# Fitting a minibinder to a DUF1653 domain

A surface that mixes lysines and arginines with aromatic and aliphatic side chains poses a chemical problem. A binder gains by covering the greasy parts, but it pays for stripping water from any charged or polar group left without a partner. The target here, a DUF1653 domain-containing protein from Candidatus Mycosynbacter amalyticus, offers such a surface to a 91-residue minibinder.

Target sequence: MKQTGEPPKLPTGPYRHYKGGMYTVTELACHSETLEWLVVYVSYKRKARGLPSVWVRPYEMFVETIEIDGMRQPRFAKINLENN

Starting binder sequence: SVKVKIIEATLNVGEALPGITEEEAKLDALLDVFLVQVRFKGRVTHYVVVYNRLTDEFIFFDLKTGQEVEPPKEVRREVIREVRKVIRAHQ

This is the structural model for those sequences.
């Protein structure tokens, strides 16, 4: 279902991909043609290499739960930053 | 003093983004990424530290802004010391 108006809720900051990569979610963007919400995130590896580092992925695919070898896990999990 | 905590480390992992060639993913796998918390002079700062295994170079990004930064010399030295411990432990 296409969404307009308010973006879906997704905390910004660092996330762990289920394959072990780390990324930062910076914002959500609405696709001007399809009205689909997209998660905007940054690959630090590509940024360090001087390559295009800003990626987008549909919100639903970003937040989905996947199953690998019978185990359910989030595709991207928010990394909890410690205070103090 | 400088207190360093490594919150997350990704070593020997290829880039998992769609549309990346296998060749590019192999090059990305030569980069190790660390999320680091630093306490220094009563302040807490988070960095993303990228280590290039081919060049032995470290690049620091400020987590809050996403921009490449040069931390104070004491901070840089202690972060690299802690990161190298993790790197050695995975060799």

All structures and outcomes here come from computation, and no affinity has been measured. Each trial makes one mutation in the binder and is compared with the running best, initially the starting design.

## The binder's first loop and its surroundings

What comes of changing alanine 16 to valine? This loop residue rests against the target's Lys19. The predicted effect is neutral, and the mutation is not kept. Valine reaches target His17 and Tyr23 as well as Lys19, but the wider contact brings no evident benefit.

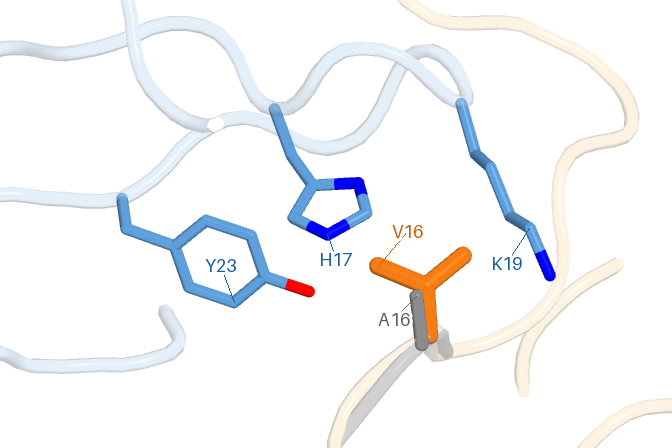
Alanine 16 to valine near target His17, Lys19 and Tyr23, with the old side chain in gray, the new one in orange and target residues in blue. Here and below, any dashes link polar atoms that lie close in one sampled model; the text goes by what most predictions agree on, which may be fewer bonds.

How does the binder's second strand take glutamine 37 to leucine? The glutamine forms a hydrogen bond with the backbone of target Glu82. This mutation is neutral in the prediction and is set aside. Leucine cannot make that bond and only grazes target Glu82 and Asn83, which suggests that the bond near the target's tail contributes little.

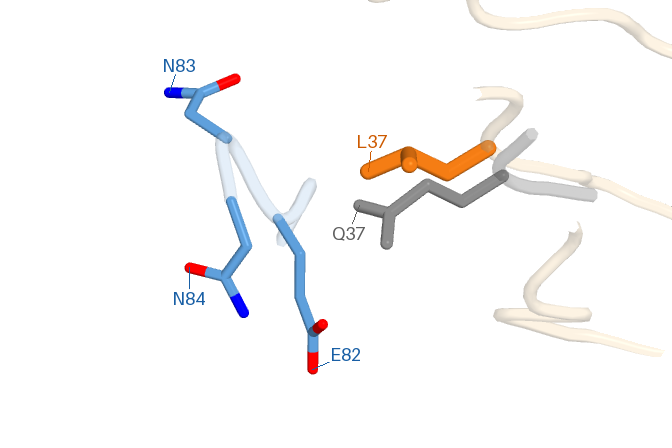
Glutamine 37 to leucine, with target Glu82, Asn83 and Asn84.

What about alanine 29 to serine, in the first helix? The alanine makes only glancing contact with target Lys45. No change is predicted, so alanine stays. Serine is just as marginal a neighbor of Lys45, and its hydroxyl finds no steady partner on the target.

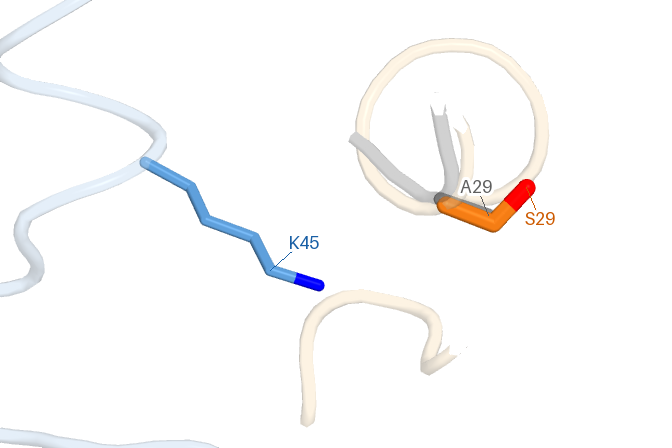
Alanine 29 to serine, with target Lys45.

What happens on changing glutamate 15 to leucine? This loop glutamate lies against target Tyr23 and forms hydrogen bonds with it and with target Ser43. The predicted effect is neutral, and glutamate remains. Leucine keeps the contact with the ring but loses both bonds, while binder Asp28 trades its salt bridges with target Arg46 and Arg49 for one with Lys45. In this design, the glutamate's hydrogen bonds appear dispensable.

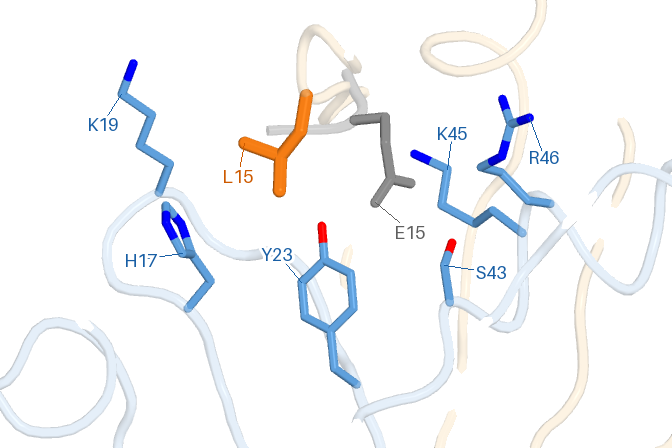
Glutamate 15 to leucine, with target residues including Tyr23, Ser43, Lys45 and Arg46.

Does isoleucine 20 to valine make a difference? Further along the loop, the isoleucine leans on target Arg46 and Trp55. The predicted effect is again neutral, leaving the running best unchanged. Valine, one carbon smaller, has no lasting contact with the target, and binder Asp28 loses its salt bridge to Arg46. The contacts do not explain why these losses are tolerated.

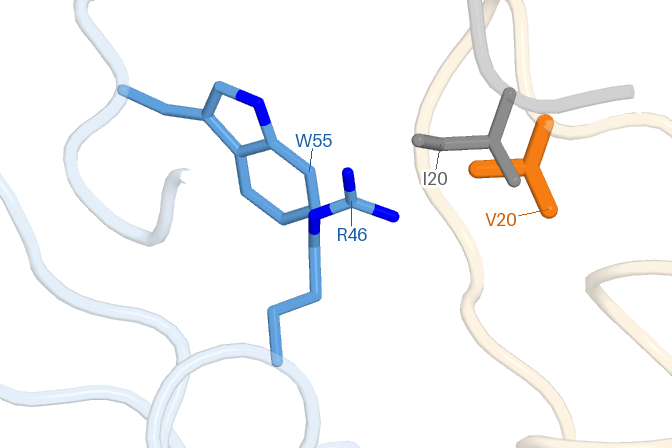
Isoleucine 20 to valine, with target Arg46 and Trp55.

How does leucine 17 to glutamine fare? The leucine sits in the same loop, against the rings of target Tyr41 and Trp55. The predicted effect is positive, and this design becomes the running best. Glutamine still touches both rings, adds target Tyr23, and forms hydrogen bonds with target Tyr23, Tyr41 and Arg57. The likely reason is that this aromatic patch is also polar. An amide can lie against rings while pairing with tyrosine hydroxyls and an arginine, which leucine cannot do.

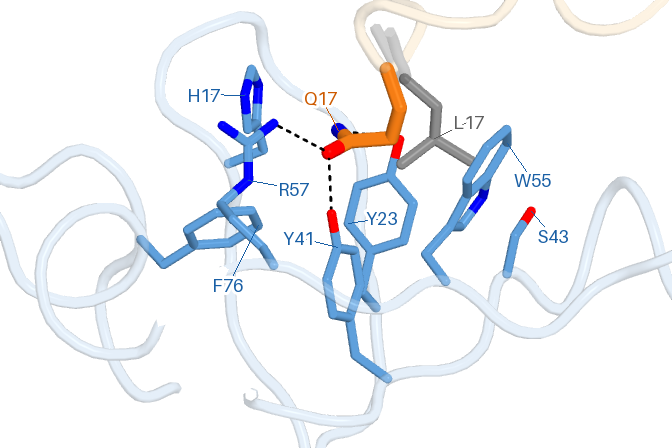
Leucine 17 to glutamine, with target residues including Tyr23, Tyr41, Trp55 and Arg57.

## The first strand and the first helix

What follows from glutamate 8 to tyrosine? From the first strand, the glutamate forms a salt bridge with target Arg16 and touches target Ile79. The prediction shows a neutral effect, and the mutation is dropped. Tyrosine spreads over target Arg16, Met22 and Ile79 and forms a hydrogen bond with the backbone of target Gly20. These contacts may roughly replace the salt bridge, or the bridge may matter little.

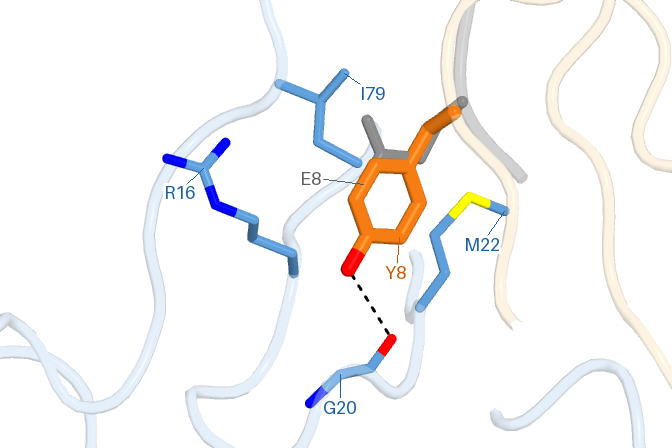
Glutamate 8 to tyrosine, with target Arg16, Gly20, Met22 and Ile79.

And aspartate 28 to tyrosine? In the running best, this helix residue makes a salt bridge with target Arg49. Here the predicted effect is negative, so aspartate is retained. Tyrosine lies against target Lys45, Arg46 and Arg49, with hydrogen bonds to both arginines and a backbone hydrogen bond to Lys45. Meanwhile, binder Gln17 loses its bond to target Tyr23 and its contact with the Tyr41 ring, and binder Ile20 comes away from target Trp55. A large neutral ring probably suits this basic cluster less well than a small acid, and it may also displace the loop.

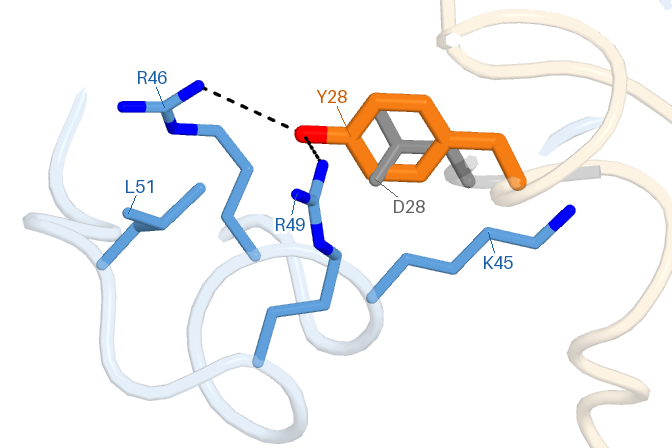
Aspartate 28 to tyrosine, with target Lys45, Arg46, Arg49 and Leu51.

What does lysine 5 to tyrosine do? In the running best, this first-strand lysine only brushes Asn84, the target's last residue. The predicted effect is neutral, and lysine stays. The ring just skims target Asn83 and Asn84, perhaps because the end of the chain offers little firm surface.

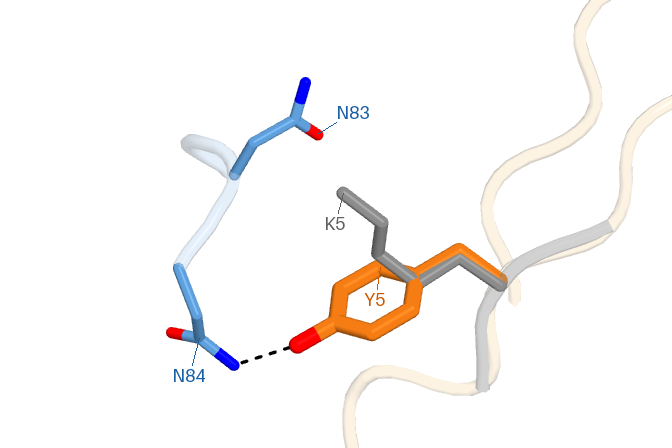
Lysine 5 to tyrosine, with target Asn83 and Asn84.

How does lysine 5 to isoleucine compare? It replaces the same lysine, with its faint contact to target Asn84. This mutation also leaves the prediction essentially unchanged and is not adopted. Isoleucine does settle against target Asn83, but charged, aromatic and aliphatic side chains all fare alike here, so the position probably adds little to the interface.

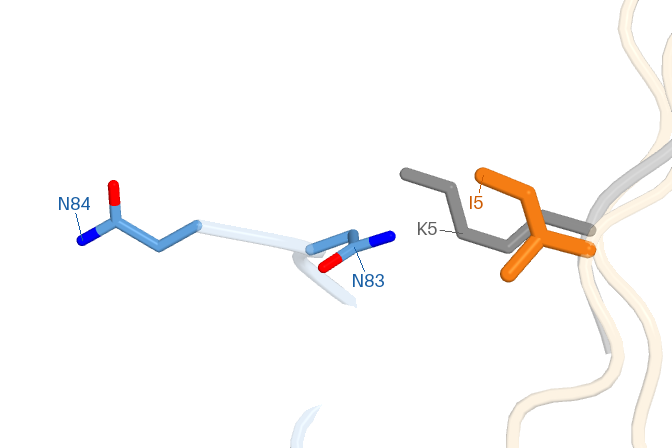
Lysine 5 to isoleucine, with target Asn83 and Asn84.

## The loops on either side of the site

What is the result of glutamate 15 to arginine? With Gln17 now in the binder, this glutamate hardly reaches target Tyr23. The predicted effect is negative, and the running best stands. Arginine lies against target His17 and forms a hydrogen bond with it, but binder Gln17 loses its ring contacts with target Tyr23 and Tyr41 and its bond to Arg57. The cost may come from unsettling that neighbor, possibly compounded by a positive charge near target Lys19.

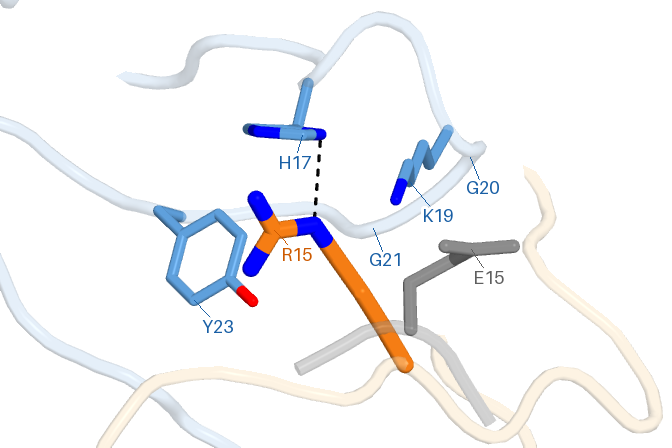
Glutamate 15 to arginine, with target residues including His17, Lys19 and Tyr23.

What of glutamate 15 to valine? The starting point is the same glutamate at the fringe of target Tyr23. Valine also has a negative predicted effect and is discarded. It rests against target Lys19, while binder Gln17 loses both its hydrogen bond and its ring contact with Tyr23. Valine is uncharged, so repulsion cannot explain both results. Position 15 may instead help shape the loop that presents Gln17, which would fit with leucine being tolerated before that glutamine was present.

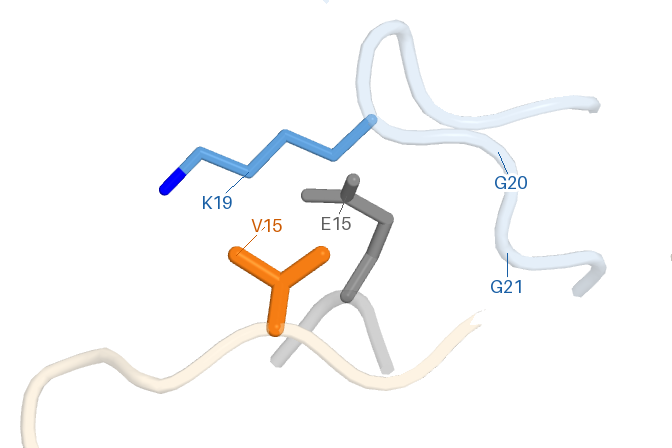
Glutamate 15 to valine, with target Lys19, Gly20 and Gly21.

Across the site, how does leucine 63 to isoleucine turn out? This loop leucine nestles against target Pro14 and Leu81. The effect is predicted to be neutral, and leucine is kept. Isoleucine holds both contacts and adds a backbone hydrogen bond to target Thr24, so either isomer seems to suit this greasy patch. Binder Gln17 loses its Tyr23 contacts here too, a warning that this loss alone cannot account for the results at position 15.

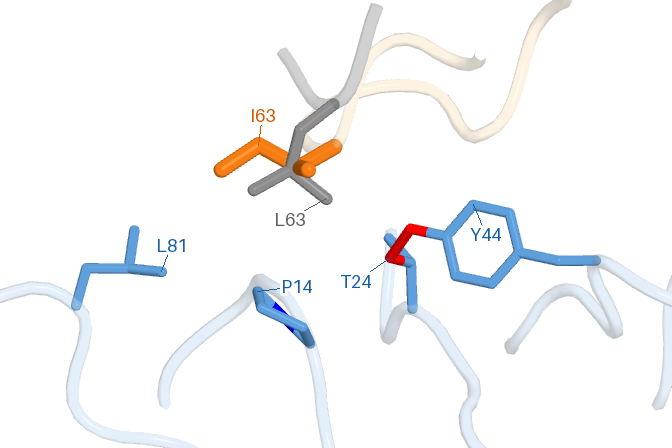
Leucine 63 to isoleucine, with target Pro14, Thr24, Tyr44 and Leu81.

What happens with glycine 66 to glutamine? This loop glycine has only a passing contact with target Lys47. The predicted effect is positive, and the design, now carrying both Gln17 and Gln66, becomes the running best. The new side chain lies against target Thr24 and Tyr44. It probably helps by covering surface that glycine cannot reach, since no new hydrogen bond to the target appears.

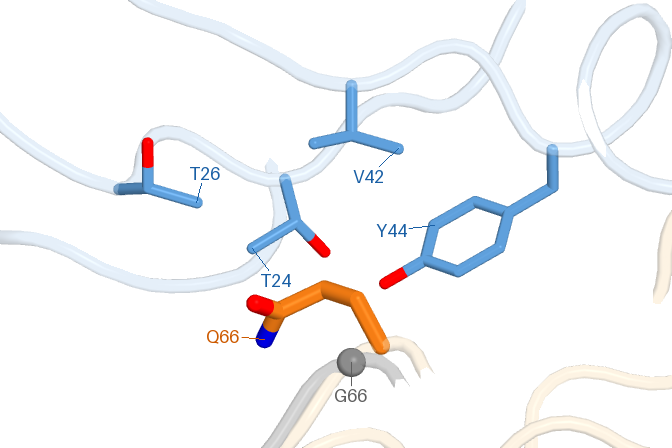
Glycine 66 to glutamine, with target Thr24, Thr26, Val42 and Tyr44.

Next door, does glutamine 67 to arginine change anything? The glutamine scarcely meets target Lys47. The predicted effect is neutral, and the mutation is not carried forward. Arginine makes no persistent contact with the target and presumably faces solvent, where its charge matters little.

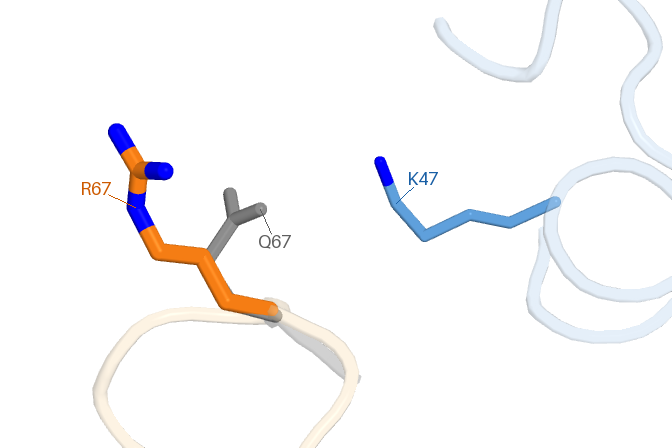
Glutamine 67 to arginine, with target Lys47.

## The binder's sheet and the target's basic helix

How does glutamate 8 to isoleucine play out? In the running best, the glutamate touches target Arg16, Met22 and Ile79 and forms a salt bridge with Arg16. A neutral effect is predicted, so glutamate stays. Isoleucine keeps contact with Arg16 and Ile79 but gives up Met22 and the salt bridge. Together with the tyrosine result, this suggests that the position does not need a charge.

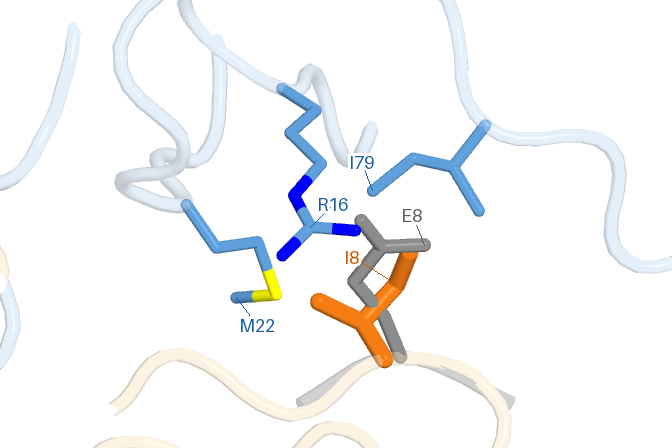
Glutamate 8 to isoleucine, with target Arg16, Met22 and Ile79.

What does valine 33 to isoleucine bring? The valine, on the second strand, rests against target Lys45. The predicted effect is neutral, and valine is retained. Isoleucine also reaches target Met22 and Tyr44, and binder Thr10 gains a hydrogen bond to the backbone of target Gly21, while binder Asp28 loses its salt bridge to target Arg46. There seems to be room for the extra carbon, but no net reward.

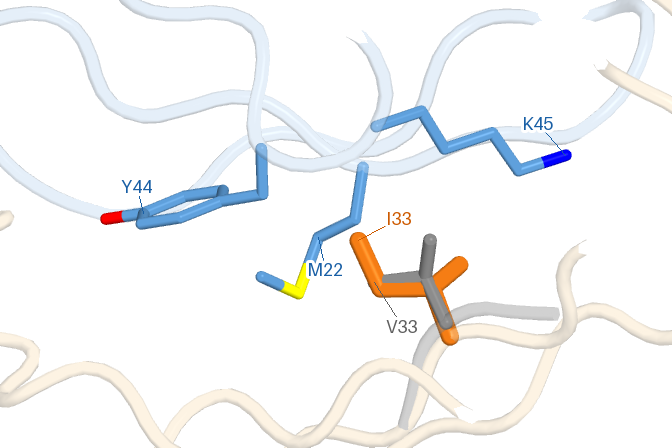
Valine 33 to isoleucine, with target Met22, Tyr44 and Lys45.

What comes of glutamate 24 to alanine? This helix glutamate makes a salt bridge with target Arg49. The predicted effect is neutral, and the running best is unchanged. Alanine is almost out of reach of Arg49, and binder Asp28 loses its bridge to target Arg46. Asp28 still pairs with Arg49, which may make a second acid redundant.

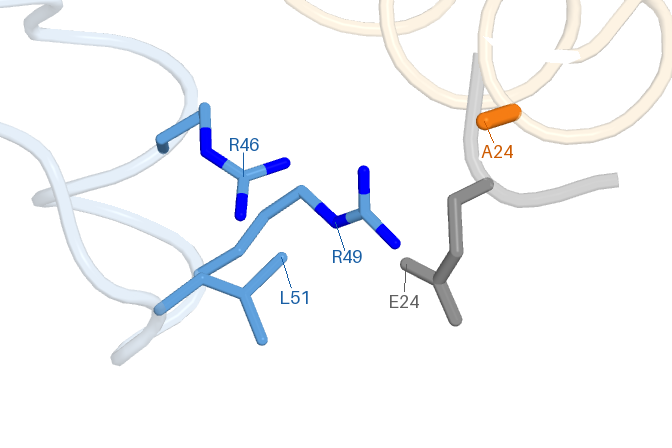
Glutamate 24 to alanine, with target Arg46, Arg49 and Leu51.

## The whole interface

The best design overall carries two mutations, leucine 17 to glutamine and glycine 66 to glutamine. It is predicted to improve on the start, and its interface is modelled with confidence.

Final binder sequence: SVKVKIIEATLNVGEAQPGITEEEAKLDALLDVFLVQVRFKGRVTHYVVVYNRLTDEFIFFDLKTQQEVEPPKEVRREVIREVRKVIRAHQ

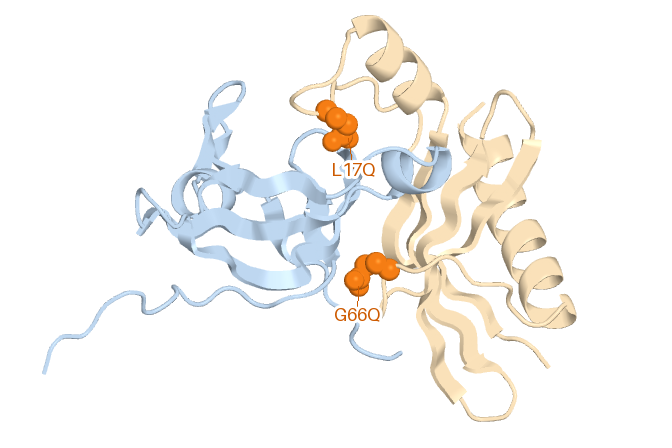
The final complex, with the target in pale blue, the binder in pale orange and the side chains that differ from the start as orange spheres.

What does this target want from a binder? The predictions favor a hydrophobic center. Binder Leu35 and Leu63 cover target Pro14 and Leu81, while binder Val33, Val48, Val50, Ile59 and Phe61 meet target Met22 and the helix from Tyr44 to Ala48. Most of these positions were never mutated, so their importance is inferred from the modelled structure.

Around that center, the predictions favor a small acid at binder position 28, facing target Arg46 and Arg49, and a side chain such as glutamine at position 66 to cover target Thr24 and Tyr44. At position 17 they prefer glutamine to leucine beside the target's aromatic patch, although its hydrogen bonds vary between models and only its contact with target Trp55 persists in the final one. Binder positions 5, 8, 20, 24, 29, 37 and 67 tolerate the replacements tried.

The predictions argue against tyrosine at position 28, and against arginine or valine in place of Glu15 once Gln17 is present. Added contacts alone are a poor guide, so each mutation is best judged by what it does to the rest of the modelled interface as well.